# A nanobody against a Bacteroidota DUF5666 protein

The starting design is a 114-residue nanobody that sets all three CDR loops against a DUF5666 domain-containing protein from Bacteroidota.

Target: MKPTCIAYTNTNEYNIQTCGFSIRPLKNKLYSDEKTILFVLAIFVSCSLMKADPAKKVNVTYQDGKLKVEALHKVRNASNHFIDQVVVKVNGKEMKTIRLDKQTSTASQLVEIELPDLKKGDQIEVVTRCNEFGKKNGKLIL

Starting design: QVQLVETGGGLVQPGGSLRLSCTASGFTFSKFIMTWYRQAPGKQRELVAVISASGKKTNYTDSVRGRFTISRDNTKNMVYLQMNSLKPEDTAVYYCNVEDSDSWGQGTQVTVSS

This is the structural model for those sequences.
Amino acid sequence: MKPTCIAYTNTNEYNIQTCGFSIRPLKNKLYSDEKTILFVLAIFVSCSLMKADPAKKVNVTYQDGKLKVEALHKVRNASNHFIDQVVVKVNGKEMKTIRLDKQTSTASQLVEIELPDLKKGDQIEVVTRCNEFGKKNGKLIL
Amino acid sequence: QVQLVETGGGLVQPGGSLRLSCTASGFTFSKFIMTWYRQAPGKQRELVAVISASGKKTNYTDSVRGRFTISRDNTKNMVYLQMNSLKPEDTAVYYCNVEDSDSWGQGTQVTVSS
Repeated sequence: MKPTCIAYTNTNEYNIQTCGFSIRPLKNKLYSDEKTILFVLAIFVSCSLMKADPAKKVNVTYQDGKLKVEALHKVRNASNHFIDQVVVKVNGKEMKTIRLDKQTSTASQLVEIELPDLKKGDQIEVVTRCNEFGKKNGKLIL
Repeated sequence: QVQLVETGGGLVQPGGSLRLSCTASGFTFSKFIMTWYRQAPGKQRELVAVISASGKKTNYTDSVRGRFTISRDNTKNMVYLQMNSLKPEDTAVYYCNVEDSDSWGQGTQVTVSS
């Protein structure tokens, strides 16, 4: 099995895969010396998984001219690990980008955005991003 | 207020290596994702590599995966790009950026001559 460390060029999500490969002895001429086996095992171990950390869910509501965004995102240190960007799209058009330098709590990022001119039928998409990679969207149709 | 200074470019033969450095100031470096871009003459600026705020996670465009390594030192406010097995198509001006900033440095020229 050939190791694959998948990365996205135009997204902020990626899948972490074990970078390993199948080790099979050659038929009757086993390549079994101790250093070769350790080298192959070291390659397998050194291909560590890398994992995005998006919000688990993004809840979006609209009340009193304000868009309320709750990104469920459990972290150990809200000052250094957080949802750092919230992008609001209305009908496919990017309207606002909110940059953040900490998380509201260790459980979630909470953001209120004043958008008083939204009307019935508007399609709202909110894209959140973690500073340790990972995007998650939430949607709302008014 | 954001200032980014790229260094380490040069002329190198195919198969060679270079290490680019970027010094960043004007923001709390350790909190933000950092990115390397490149721009060849007559082409649009393109993403090359990205590194998470902690430095634990990285991402690459397909054309450089396995040859380039992005890293950062949050105590020095520096981001790096180790470029190995260089090809003529890697010839470009290389830029670092704090994600989606409109502030750009002068860049550093990398030229890979056949």

Numbering runs sequentially along each chain, not by an antibody scheme. All structures and changes in binding here are predictions, not measurements.

In CDR2, binder S52, A53, S54 and K57 hydrogen-bond to target E132, while V50, S52 and K57 rest against target F133. In CDR1, K31 lies on target F82 and I33 on target R129, N131 and F133. In CDR3, E99 and D100 form salt bridges with target R129 and R99, respectively. Each trial alters the parent, meaning the best design so far.

## Trial 1: S54D/K57S

Swapped into the parent, S54D/K57S is predicted to impair binding severely. Both original residues hydrogen-bond to target E132, and the variant finds no reliable pose. Putting an acid beside that glutamate while removing a lysine plausibly creates repulsion.

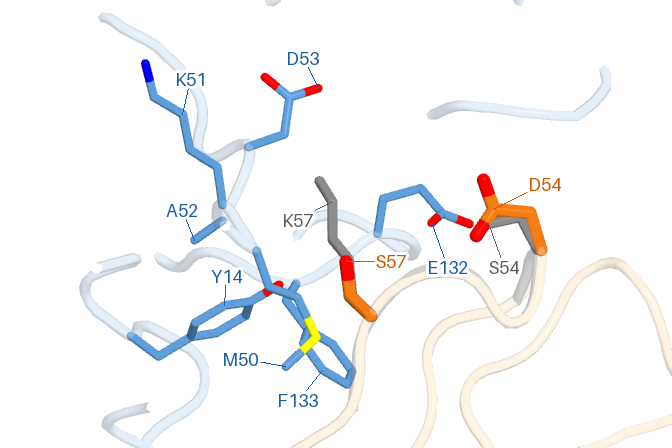
S54D/K57S on the parent's pose near target K51, E132 and F133, with old side chains gray, new ones orange and target residues blue. Here and below, any dashes link polar atoms that lie close in one sampled model; the text follows the consensus of the predictions, so the two can differ.

## Trial 2: I33V/K57R

Introduced together, I33V/K57R leave predicted affinity about the same. In a shifted pose, valine loses target R129 but keeps N131 and F133. Arginine preserves the lysine's hydrogen bonds and adds a salt bridge to target E132, and binder D100 gains one to R129. Gains and losses may cancel, and the parent stays.

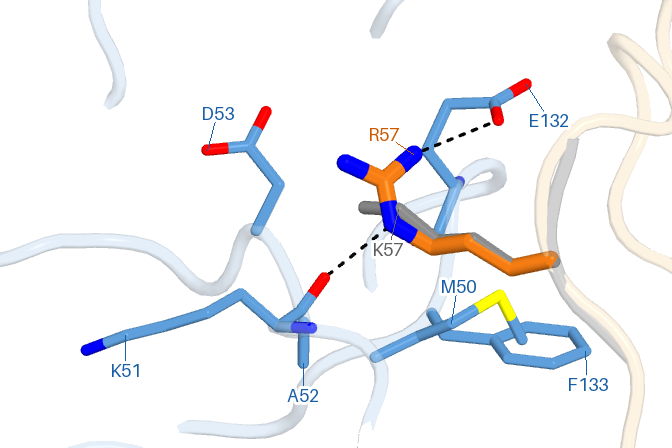
K57R near target M50, K51, E132 and F133, with the parent laid onto the new pose.

## Trial 3: K57D/E99Y

The predicted effect of K57D/E99Y is that binding gets much weaker. No dependable pose emerges. Aspartate reverses the charge beside target E132, and tyrosine cannot replace the salt bridge to target R129; either could be responsible.

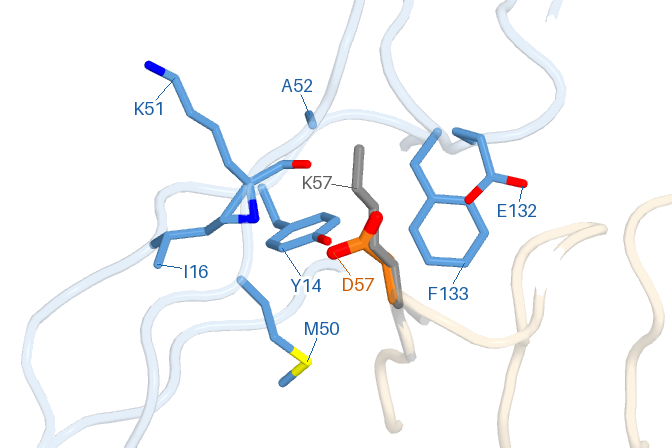
K57D on the parent's pose near target K51, E132 and F133.

## Trial 4: S52I/D100G

For S52I/D100G, a large impairment is probable. The complex cannot be modelled with confidence. Isoleucine lacks the hydroxyl that bonds to target E132 and may crowd F133, while glycine gives up the salt bridge to target R99.

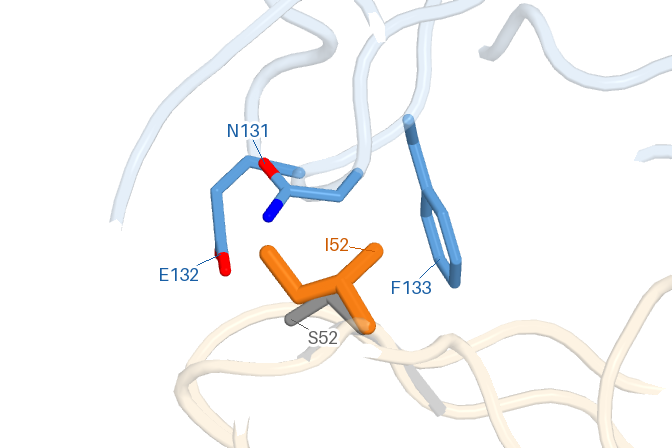
S52I on the parent's pose near target N131, E132 and F133.

## Trial 5: S54G/D100L

The complex bearing S54G/D100L is predicted to be about as tight as the parent's. Glycine keeps the backbone hydrogen bond to target E132, while leucine only grazes target R99. The pose shifts and binder E99 gains a bond to target Q85. Neither original side chain seems essential here, but the parent is retained.

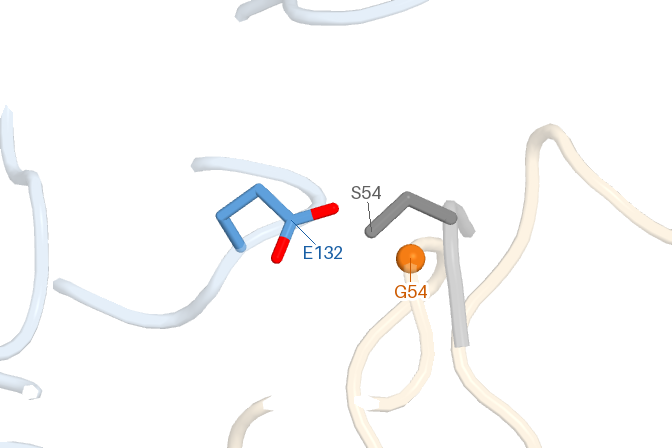
S54G beside target E132.

## Trial 6: S54N/K57P

Against the parent, S54N/K57P is predicted to be far weaker. Its placement is unresolved. Asparagine can still hydrogen-bond, but proline constrains the backbone and cannot reproduce the lysine's bonds to the backbone of target K51 and E132.

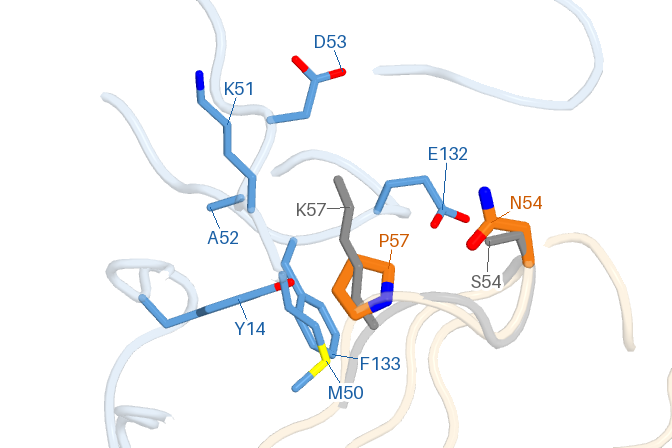
S54N/K57P on the parent's pose near target K51, E132 and F133.

## Trial 7: K31T/V98Y

The K31T/V98Y change sharply impairs modelled binding. No convincing pose remains. Threonine is probably too short to cover target F82 and reach the backbone of target D101. Binder V98 has no steady target contact, so tyrosine there might act by disturbing the loop.

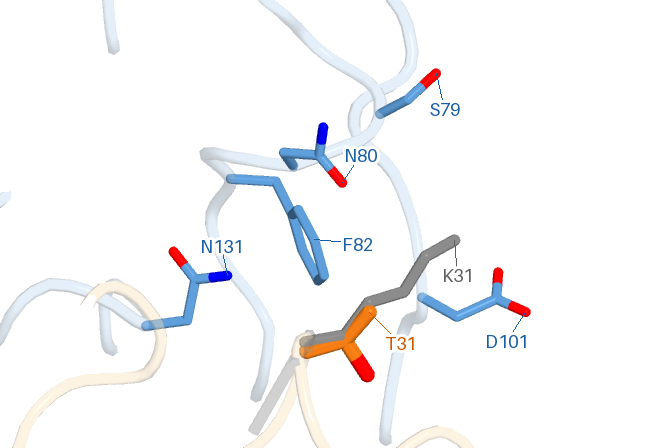
K31T on the parent's pose near target F82, D101 and N131.

## Trial 8: I33T/S52L

With I33T/S52L, expected affinity is badly compromised. The binder has no clear placement. Threonine brings polarity against target F133, while leucine removes a hydrogen bond to target E132. Both branched hydrocarbons tried at 52 now accompany large losses, though neither is tested alone.

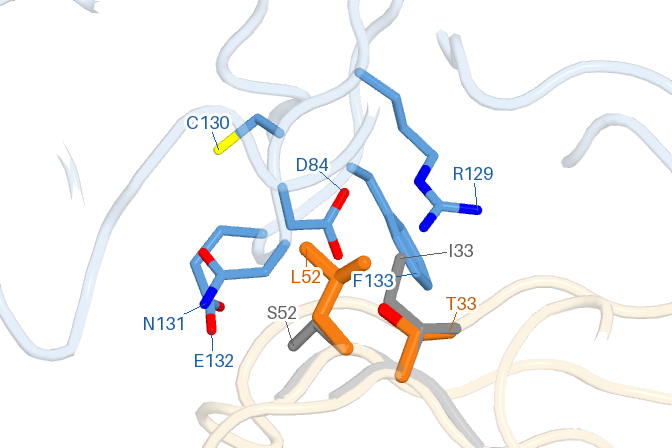
I33T/S52L on the parent's pose near target R129, N131, E132 and F133.

## Trial 9: A53T/S54G

A53T/S54G is expected to make binding much weaker. The pose becomes uncertain. Since S54G is tolerated in trial 5, suspicion falls on threonine. Binder A53 sits against target N131 and bonds to N131 and E132 through its backbone, perhaps leaving no room for a branch.

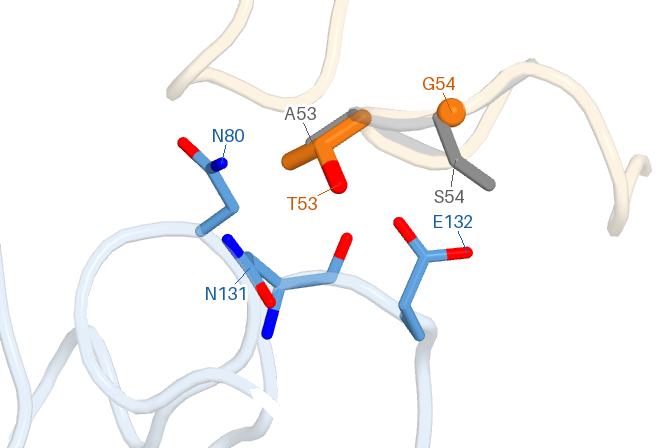
A53T/S54G on the parent's pose near target N80, N131 and E132.

## Trial 10: E99L/D102Y

E99L/D102Y is a probable improvement. Leucine trades the salt bridge to target R129 for packing against it and removes a negative charge near target D84, which may relieve repulsion. As the pose shifts, binder D100 switches its salt bridge from target R99 to R129. Position 102 has no steady contact before or after. Both substitutions enter the parent.

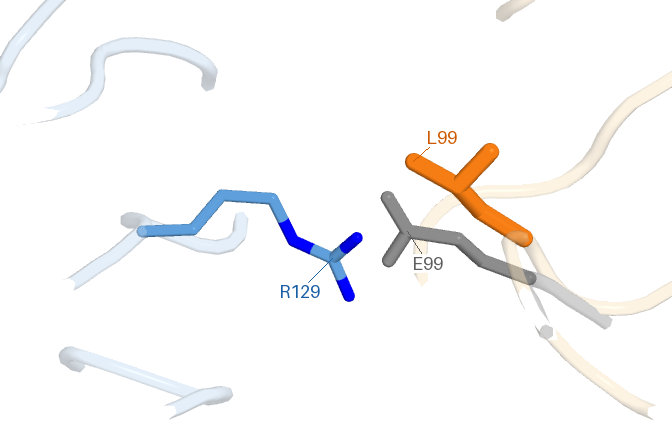
E99L beside target R129, with the previous parent laid onto the new pose.

## Trial 11: S54K/L99Y

The modelled complex with S54K/L99Y is likely far looser than the parent's. No trustworthy pose appears. Lysine might complement target E132 in charge yet fit poorly where serine bonds to it, and tyrosine may be too bulky for the leucine's place against target R129.

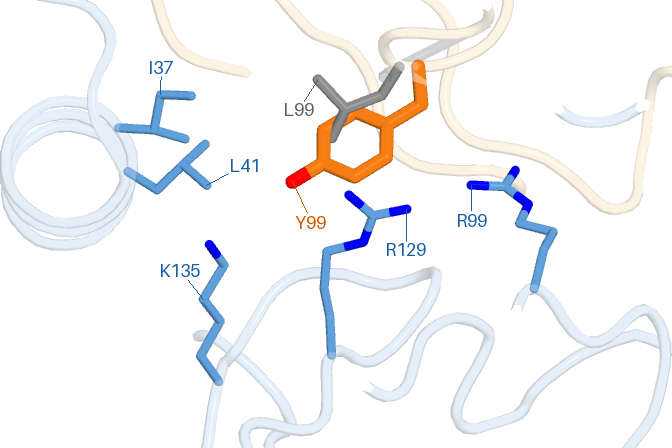
L99Y on the parent's pose near target R99, R129 and K135.

## Trial 12: L99F/S103Y

Compared with the parent, L99F/S103Y is predicted to be weaker. The pose shifts, and phenylalanine leaves target R129 for D84, Q85 and R99. Position 103 stays without steady contact. Touching more residues is no guarantee of benefit; the ring may suit this polar patch poorly.

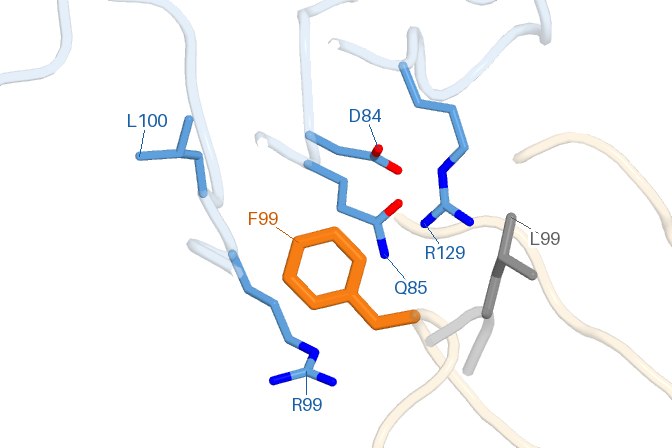
L99F near target D84, Q85, R99 and R129, with the parent laid onto the new pose.

## Trial 13: F32R/S101R

Swapped into the parent, F32R/S101R boosts predicted binding. Phenylalanine only brushes target L100 and D101, whereas arginine lies against target R99. Arginines can stack despite their like charge, which may apply here. In the adjusted pose, binder Y102 also packs against and hydrogen-bonds to R99. Position 101 has no steady contact either way. Both substitutions are carried forward.

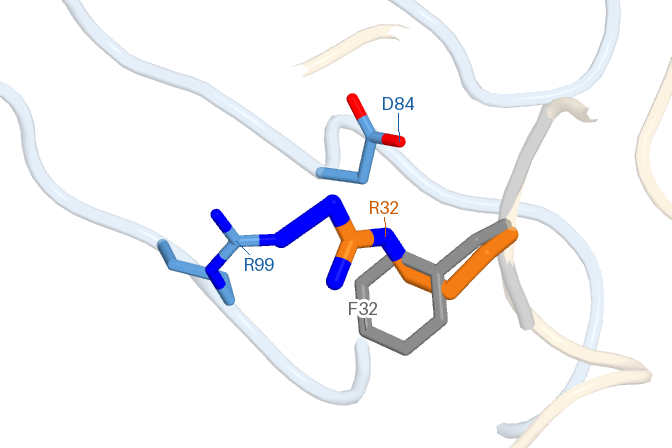
F32R near target D84 and R99, with the previous parent laid onto the new pose.

## Trial 14: I33L/L99F

Introducing I33L/L99F greatly reduces predicted affinity. Leucine 33 still touches target N131 and F133, but phenylalanine again abandons R129 for R99. Binder R32 leaves target R99 for a salt bridge with D84, and S52 loses its packing on F133. The new bridge apparently cannot offset this rearrangement.

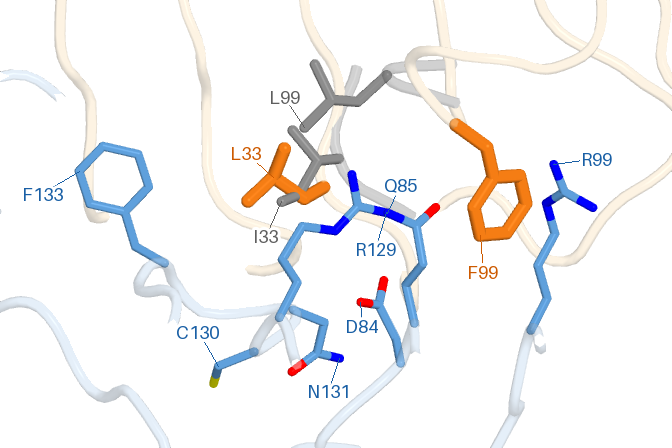
I33L/L99F near target D84, R99, R129, N131 and F133.

## Trial 15: I51P/K57F

With I51P/K57F, predicted binding gets far weaker. The variant has no well-defined pose. Binder I51 hardly reaches target F133, but proline could distort the start of CDR2, and phenylalanine cannot supply the lysine's hydrogen bonds to target K51 and E132.

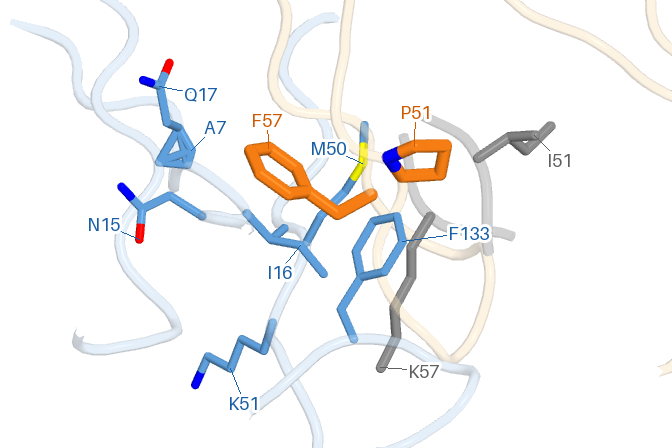
I51P/K57F on the parent's pose near target M50, K51 and F133.

## Trial 16: D100G/R101S

D100G/R101S is a probable impairment. In this parent, D100 bridges target R99 and R129 and bonds to Q85; glycine loses all of this. Neither residue at 101 makes steady contact. The pose shifts, and binder R32 and Y102 lose their packing on R99, suggesting that the aspartate helps organize this patch.

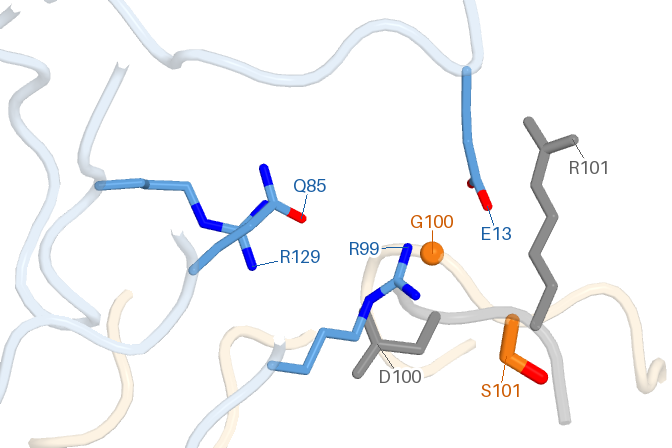
D100G/R101S near target Q85, R99 and R129.

## Trial 17: R32F/N59P

The complex bearing R32F/N59P is expected to be much looser. Proline gains contact with target Y14 and F133 where asparagine has none, but the restored phenylalanine scarcely touches target R99, and binder Y102 loses its hold there. This fits a role for R32, though proline could also strain the backbone.

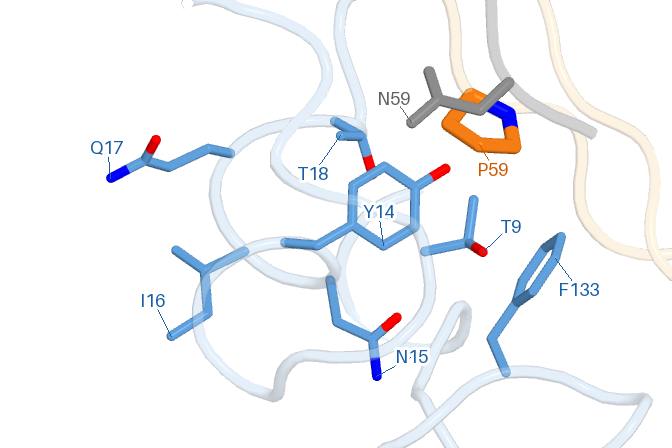
N59P near target Y14 and F133.

## Trial 18: I33G/A53T

Relative to the parent, I33G/A53T is predicted to be far weaker. No credible pose results. Glycine removes the side chain covering target N131 and F133, and threonine may again crowd N131.

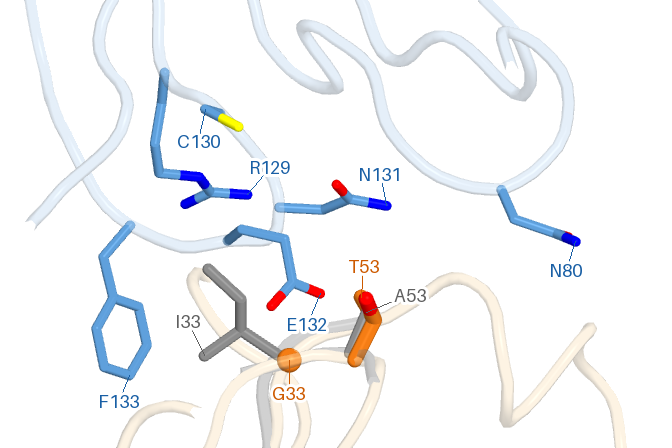
I33G/A53T on the parent's pose near target N131, E132 and F133.

## The final design

The best design comes from trial 13 and carries F32R/E99L/S101R/D102Y. It has a confidently modelled interface and is predicted to bind far better than the start.

Final design: QVQLVETGGGLVQPGGSLRLSCTASGFTFSKRIMTWYRQAPGKQRELVAVISASGKKTNYTDSVRGRFTISRDNTKNMVYLQMNSLKPEDTAVYYCNVLDRYSWGQGTQVTVSS

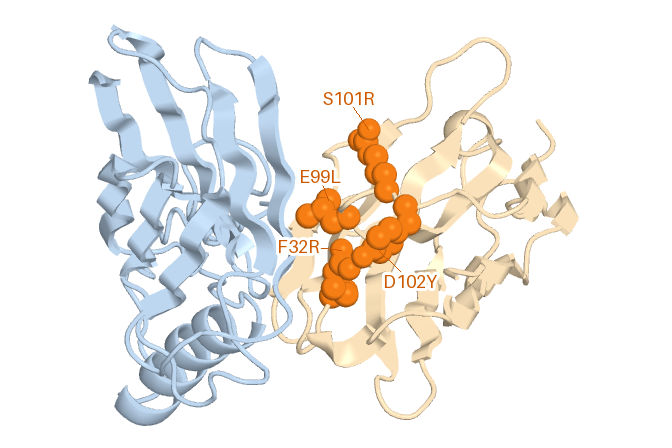
The final complex, with the target pale blue, the binder pale orange and side chains that differ from the start as orange spheres.

## What this target wants

Around target N131, E132 and F133, the predictions favor small residues at binder 52 to 54: serine, alanine, then serine or glycine. They favor lysine or arginine at 57, and isoleucine or valine at 33 alongside V50. Binder K31 extends the interface to target F82 and D101.

Around target R99 and R129, they favor leucine at binder 99, an aspartate at 100 that reaches both arginines, and R32 and Y102 against R99. The contacts explain no role for binder R101.

They disfavor acids near target E132, added bulk at binder 52 to 54, prolines in or beside CDR2, and aromatic rings at binder 99. Because every trial pairs two substitutions, these preferences for individual positions remain inferences.